Mutating a nanobody against a RelE/ParE family toxin

The target is a bacterial RelE/ParE family toxin from a type II toxin-antitoxin system.

Target sequence: MLTLNLTNDAVKFVNGLPPKQYTQVMRKVIDLLRNPRPNDSIQLKGATDGERRTDIGEYRIIYRHDEGALYIDVIGKRNDGAVYR

Starting nanobody, numbered sequentially along the chain: EVQLVESGGGLVQPGGSLRLSCAASGFTFSDSTMSWVRQAPGKGLEWIGRIYTSGLRLYNPSLKSLVTISRDNSKNTLYLQMNSLRAEDTATYYCAKAKNPNDLSPDPSAFDYWGQGTTVTVSS

Backbone model:
Amino acid sequence: MLTLNLTNDAVKFVNGLPPKQYTQVMRKVIDLLRNPRPNDSIQLKGATDGERRTDIGEYRIIYRHDEGALYIDVIGKRNDGAVYR
Amino acid sequence: EVQLVESGGGLVQPGGSLRLSCAASGFTFSDSTMSWVRQAPGKGLEWIGRIYTSGLRLYNPSLKSLVTISRDNSKNTLYLQMNSLRAEDTATYYCAKAKNPNDLSPDPSAFDYWGQGTTVTVSS
């Protein structure tokens, strides 16, 4: 059973979501506790410590895991980045 | 008042190493996502990477093997270690504070405060 660890910033982000989006994102987090390597999860290209990303709707979750824990590092909106130059 | 002050720039030979520092004040450094950005003479801004409050570091893939970002929250200081420097790494290096600590983008519009920059020259 993995222990769930959320950063303060990740908690703040999800607590700011409307109820539907909150449920959507937190269901994905719960799914990661059961399976930290779902089919849509990939290793994060610019990261150094085996961080992975997975998406749900407009949101991206950046996380790590080990034998005993899931660490949610960042939860953010994926489309903000699409217009970044 | 928010202040970001870079230091550690100077002249270095090709193949050399350099560590830049960014002293932060006027905000809670430990709650902030911080980035390094550089601008070579006559060129646009190039994002180097960022460090999140959790310690997650995310780099521009083209620079990942050359740089290491770290932070010391007890000293309110952000660091950039650069190795194997080349002439094309000659630039002014800036530290910047993200508007949104959860930001996933390298876009300069994502930053609300910038330092004055420190100049690194890589030359024989």

All structures and effects on binding described here are computed predictions, not laboratory measurements.

The first candidate carries Y52N in the nanobody's CDR2, and its predicted affinity is far lower than that of the start. Tyr52 rests against the target's Val74, whereas the asparagine variant has no reliable placement on the toxin. A small polar amide probably cannot cover a hydrophobic valine as an aromatic ring does. The starting sequence remains the working design.

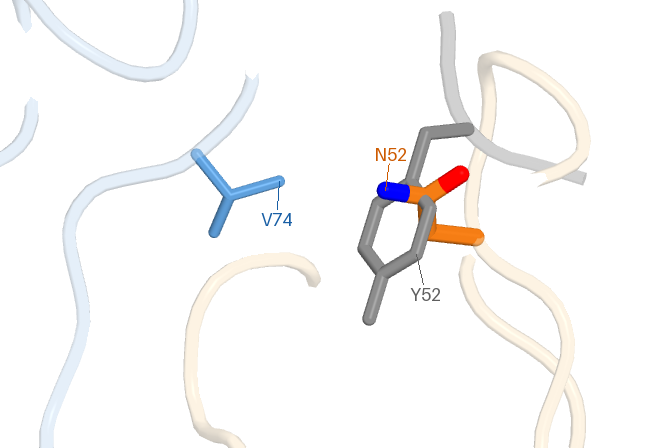
Y52N is shown beside target Val74, with the old side chain in gray, the new one in orange and the target in blue. Each close-up shows one of several predicted models, with close polar atoms joined by dashes; the text goes by what most predictions agree on, which may be fewer bonds.

N102V, in CDR3, makes the nanobody much less likely to bind, by the model. Asn102 forms a hydrogen bond to the backbone of the target's Asp9 and lies against both that residue and Phe13. Valine's side chain cannot form such a bond, which may be why no convincing complex emerges.

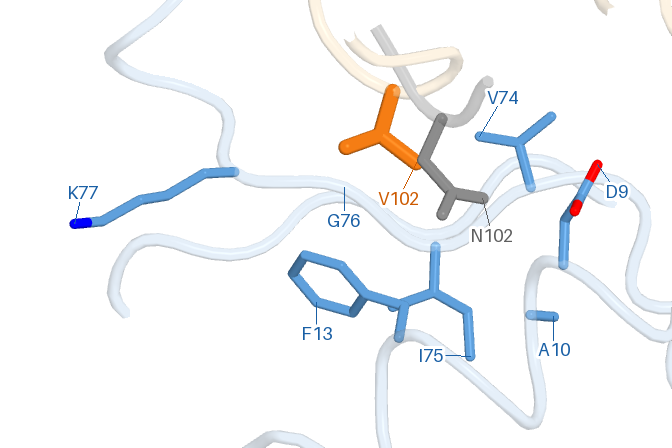
N102V is overlaid on the earlier pose, near target Asp9, Ala10 and Phe13.

Combining T53V and Y59F in CDR2 with N102S is expected to reduce affinity sharply. In the working design, Thr53 hydrogen-bonds to the toxin's Asp9, while Tyr59 pairs backbone to backbone with its Gly46 and touches its Thr48. Phenylalanine could keep that pairing, but valine lacks threonine's hydroxyl, and serine may fall short of the backbone that Asn102 reaches. The candidate's binding mode is uncertain, and no single mutation can be blamed.

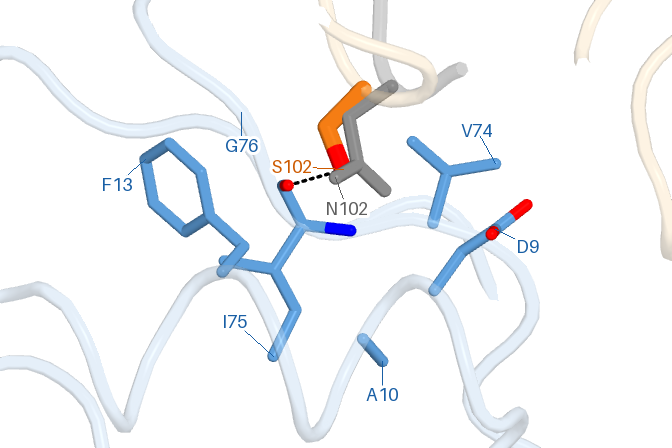
N102S is shown with target Asp9, Ala10 and Phe13.

A candidate with S54N, L56D and P101Y is far inferior by the score. Beforehand, the nanobody's Ser54 only grazes target Thr7 and Asp73, its Leu56 sits against Glu51, and its Pro101 meets Asp9. The new contacts cannot be read with confidence. An aspartate beside Glu51 could bring like charges together, and tyrosine changes both the bulk and the flexibility of CDR3, but these effects are not separated here.

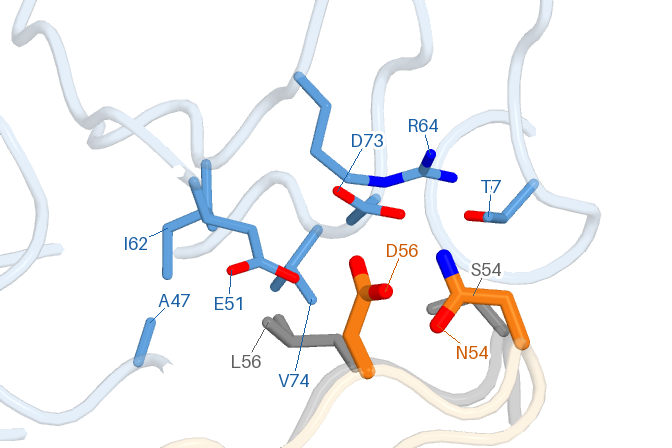
L56D and S54N are placed on the earlier pose, near target Thr7, Glu51 and Asp73.

L56A alone, in CDR2, is predicted to be harmful, though less severely than the preceding changes. Alanine offers only a methyl group where leucine reaches the toxin's Glu51, and the resulting pose is doubtful. Even a charged residue such as glutamate has a nonpolar stem, so losing contact with that stem is a plausible cost.

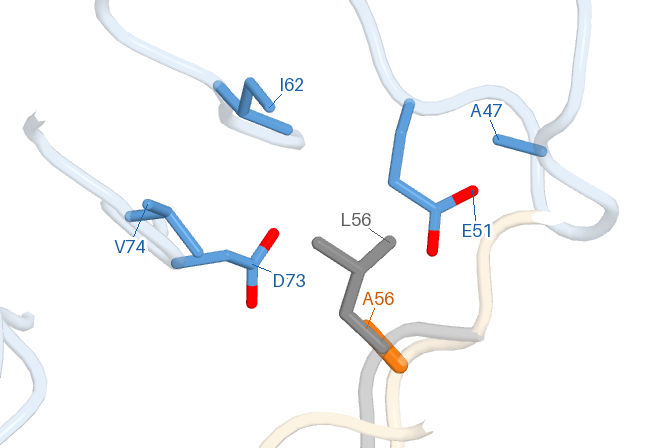
L56A is superimposed on the earlier pose, beside target Ala47, Glu51 and Ile62.

With L58S, N102Y and S105F together, predicted affinity is much lower. Leu58 in CDR2 normally covers Leu44, Gly46 and Ala47 in a target loop, while Ser105 in CDR3 has no consistent partner. Serine at 58 would give up hydrophobic surface, and tyrosine at 102 would put a large ring in place of the amide that bonds to the toxin's Asp9. Without a dependable structure, either remains only a possible cause.

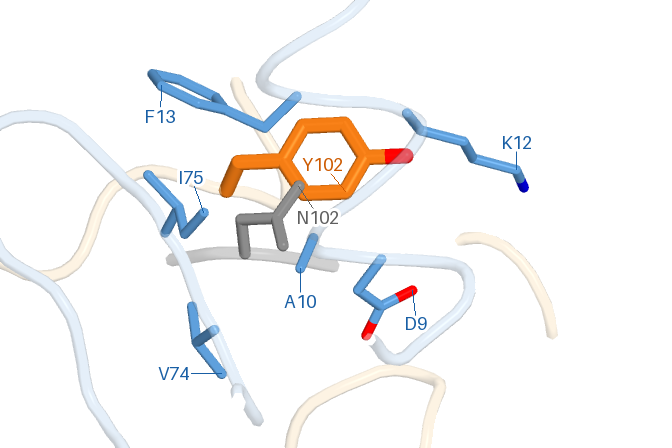
N102Y is shown near target Asp9, Lys12 and Phe13.

L56V is predicted to be very harmful. Leucine's contact with target Glu51 gives way to a poorly defined complex. Valine is also hydrophobic, but it is shorter and branches closer to the backbone, so shape seems to matter here. The contacts do not explain why it fares worse than alanine.

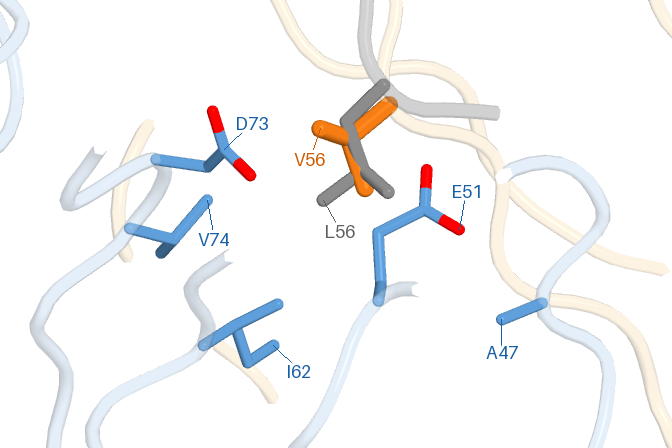
L56V is shown with target Ala47, Glu51 and Val74.

S105V is predicted to be harmless, ranking about level with the working design. Valine settles against the toxin's Asn79, where serine had no lasting contact. An added contact evidently need not improve a design, perhaps because a nonpolar group gains little beside a polar loop residue. The mutation is not carried forward.

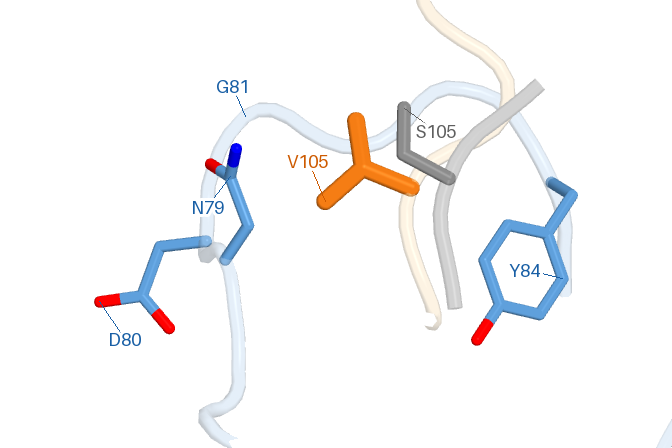
S105V is shown near target Asn79, Asp80 and Tyr84.

The L56Y candidate is far less likely to bind, by the model. It yields no trustworthy pose to show whether tyrosine could take over leucine's place against target Glu51. The ring may be too bulky or rigid. Since alanine and valine also lose ground, the site appears to suit leucine's particular size and shape.

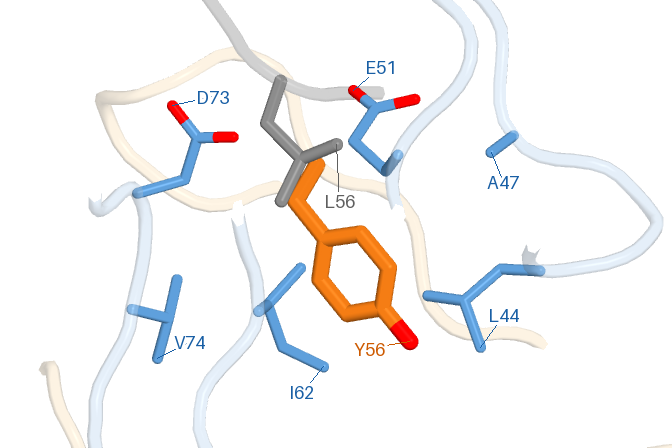
L56Y is shown among target Leu44, Glu51 and Ile62.

L58T is expected to reduce affinity greatly. Threonine brings a shorter side chain and a hydroxyl to the patch formed by the toxin's Leu44, Gly46 and Ala47, and the model can no longer place the nanobody with certainty. Burying a hydroxyl without a hydrogen-bond partner is costly, which could account for the loss.

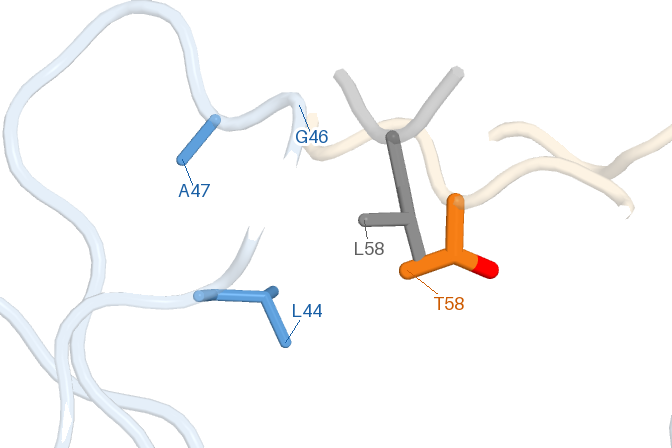
L58T is shown beside target Leu44, Gly46 and Ala47.

L58I, at the same position, is expected to enhance affinity. Isoleucine touches the same target residues as leucine: Leu44, Gly46 and Ala47. The contacts alone therefore do not explain the gain, though a closer fit is possible. Isoleucine branches at the same carbon as threonine, suggesting that threonine's trouble lies in its polarity or smaller size. L58I becomes part of the working design.

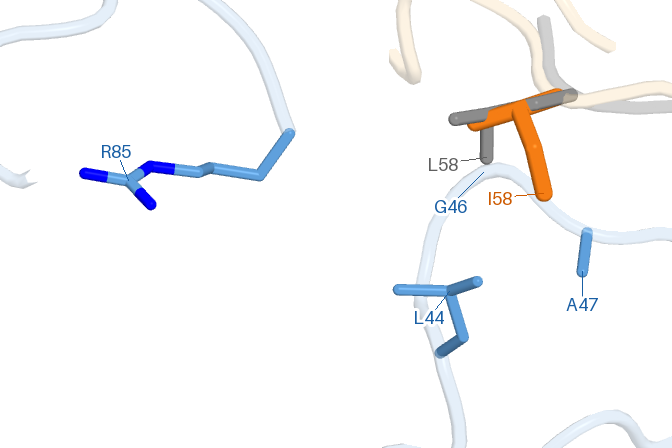
L58I is shown with target Leu44, Gly46 and Ala47.

Adding L104Q in CDR3 gives a candidate far inferior by the score to this updated design. Leu104 lies against Arg60 and Gly76 on the toxin's strands, while the glutamine variant finds no clear binding mode. Glycine leaves room for a neighbor to approach closely, and arginine has a long hydrocarbon stem, so this surface may favor a nonpolar side chain over an amide.

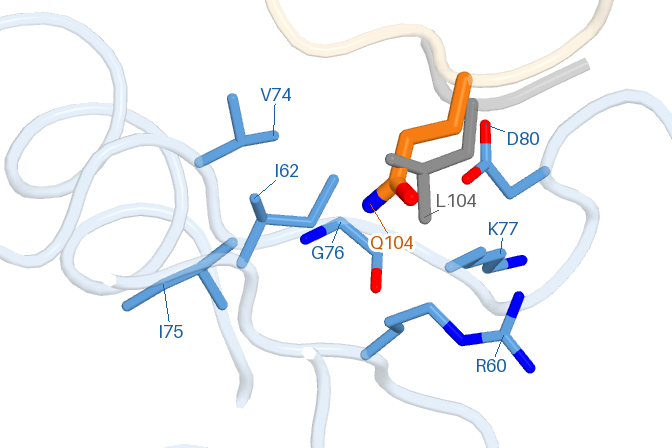
L104Q is shown near target Arg60, Ile62 and Gly76.

For N102H, predicted affinity is much lower. Histidine can form hydrogen bonds, yet no credible complex shows it reproducing asparagine's bond to the backbone of target Asp9. Taken with the valine result, this suggests that the site beside the toxin's Phe13 needs a compact polar group with a specific geometry.

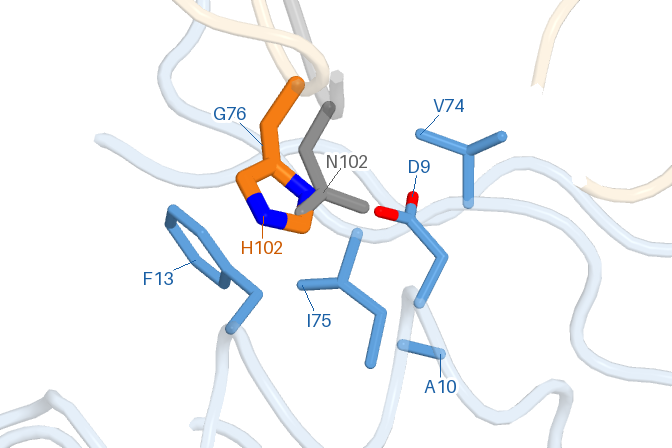
N102H is shown beside target Asp9, Ala10 and Phe13.

The combination of I58N, S105H and P106I is predicted to be strongly harmful. In the working design, Ile58 covers the target loop around Leu44, Ser105 brushes the toxin's Asn79 and Ala82, and Pro106 rests on its Ala82, Val83 and Tyr84. The mutant's arrangement is unresolved. A polar residue at 58 echoes L58T, although the CDR3 mutations may contribute too.

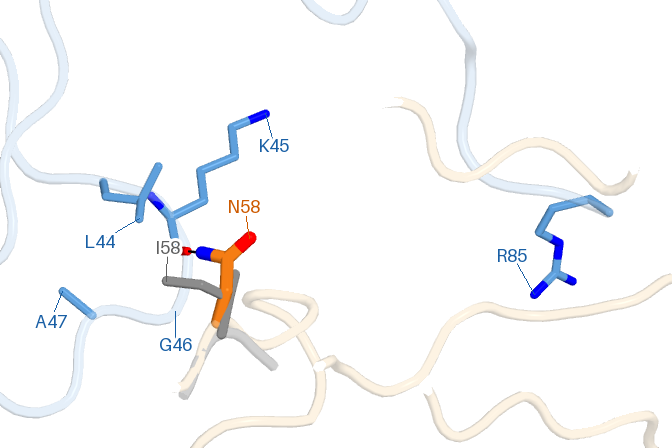
I58N is shown along target Leu44, Lys45, Gly46 and Ala47.

T53H, L56Y and I58Y together leave the nanobody much less likely to bind, by the model. They put rings where Thr53 bonds to target Asp9, Leu56 meets target Glu51 and Ile58 covers the toxin's Leu44 loop. No reliable pose results, possibly because CDR2 becomes crowded. L56Y was already unfavorable alone, so little can be concluded about the other two.

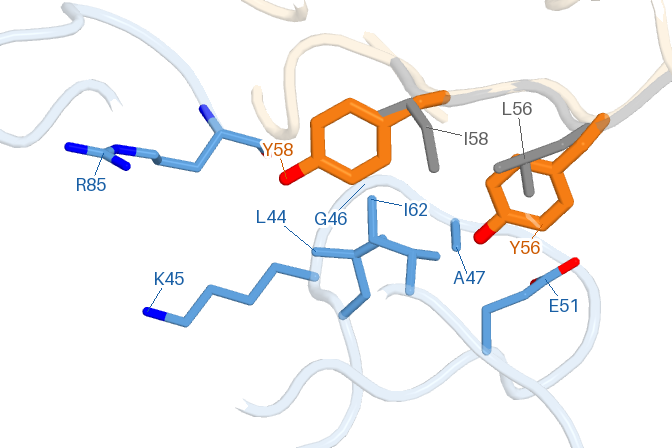
I58Y and L56Y are overlaid on the earlier pose, near target Leu44, Gly46 and Glu51.

S54Q, in CDR2, is predicted to be helpful. Serine only skims the toxin's Thr7, whereas glutamine lies against it and makes a hydrogen bond to the backbone of target Asp73. The longer side chain seems to span a gap that serine leaves open. S54Q joins L58I in the working design.

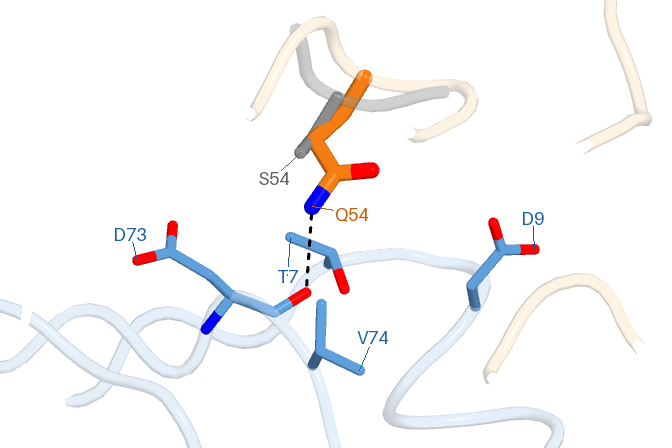
S54Q is shown with target Thr7, Asp9 and Asp73.

A candidate bearing L56M, R57F and L104N is expected to reduce affinity substantially. Before the change, Leu56 contacts target Glu51, Arg57 lightly touches the target loop from Gly46 to Thr48, and Leu104 sits on the toxin's Arg60, Ile62 and Gly76. Afterward, the pose is too uncertain to interpret. Both leucines have been sensitive to single mutations, making their loss a reasonable but unisolated explanation.

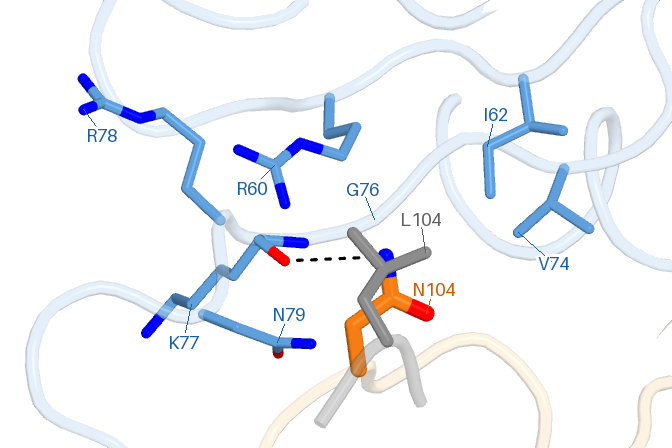
L104N is shown among target Arg60, Ile62 and Gly76.

With R50V, Q54H and P106W, predicted affinity is far higher, and this candidate becomes the working design. Position 50 in CDR2 has no stable target contact as either arginine or valine. His54 lies against the toxin's Thr7 and Asp73, without glutamine's backbone hydrogen bond. Trp106 in CDR3 contacts target Tyr84, where proline touched both Val83 and Tyr84. Elsewhere, the nanobody's Leu104 gains contact with target Val74, while its Ile58 loses Ala47 and its Pro61 loses Tyr84.

Tryptophan may offer the toxin's Tyr84 a broader aromatic surface, and removing Arg50's bulk and charge may let nearby loops settle differently. The contacts do not clearly account for so large a gain, however, and no mutation can take the credit alone.

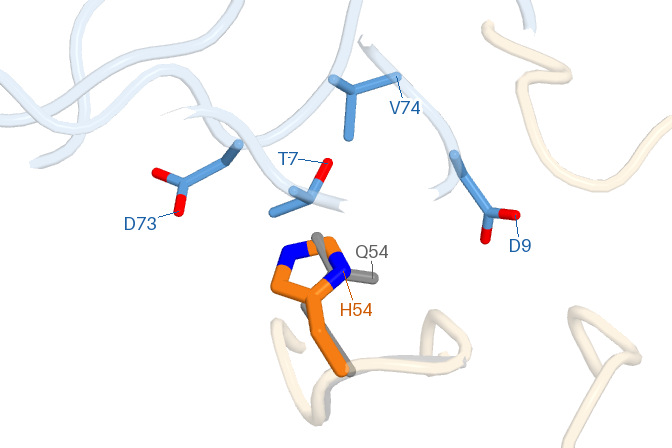
Q54H is shown beside target Thr7, Asp73 and Val74.

This design is the best overall and is far superior by the score to the start, from which it differs by R50V, S54H, L58I and P106W. Its complex is predicted with confidence.

Final sequence: EVQLVESGGGLVQPGGSLRLSCAASGFTFSDSTMSWVRQAPGKGLEWIGVIYTHGLRIYNPSLKSLVTISRDNSKNTLYLQMNSLRAEDTATYYCAKAKNPNDLSWDPSAFDYWGQGTTVTVSS

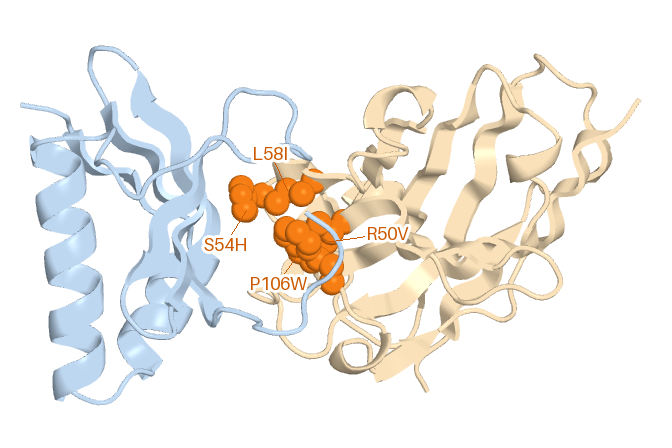
The whole final complex is shown with the target in pale blue, the nanobody in pale orange and the side chains that differ from the start as orange spheres.

Against this toxin, the predictions favor a CDR2 with an aromatic Tyr52 on target Val74, a leucine at 56 against target Glu51, and an aliphatic residue at 58, preferably isoleucine, on target Leu44 and Gly46. Position 54 benefits from reaching the toxin's Thr7 and Asp73, as glutamine does alone and histidine does in the best combination. Thr53 and the backbone of Tyr59 supply hydrogen bonds to target Asp9 and Gly46, respectively, though neither position is varied alone.

In CDR3, they favor Asn102 bonded to the backbone of target Asp9 and a hydrophobic Leu104 over target Arg60, Ile62, Val74 and Gly76. Position 105 accepts serine or valine. Trp106, supported only in combination with Val50 and His54, meets the toxin's Tyr84 alongside framework residues Leu45 and Trp47, while the framework's Pro61 and Lys64 engage the target loop around Lys45. The changes to avoid, by these predictions, are small or amide-bearing polar replacements at 52, 58 and 104, shorter or aromatic side chains at 56, and loss of the asparagine at 102.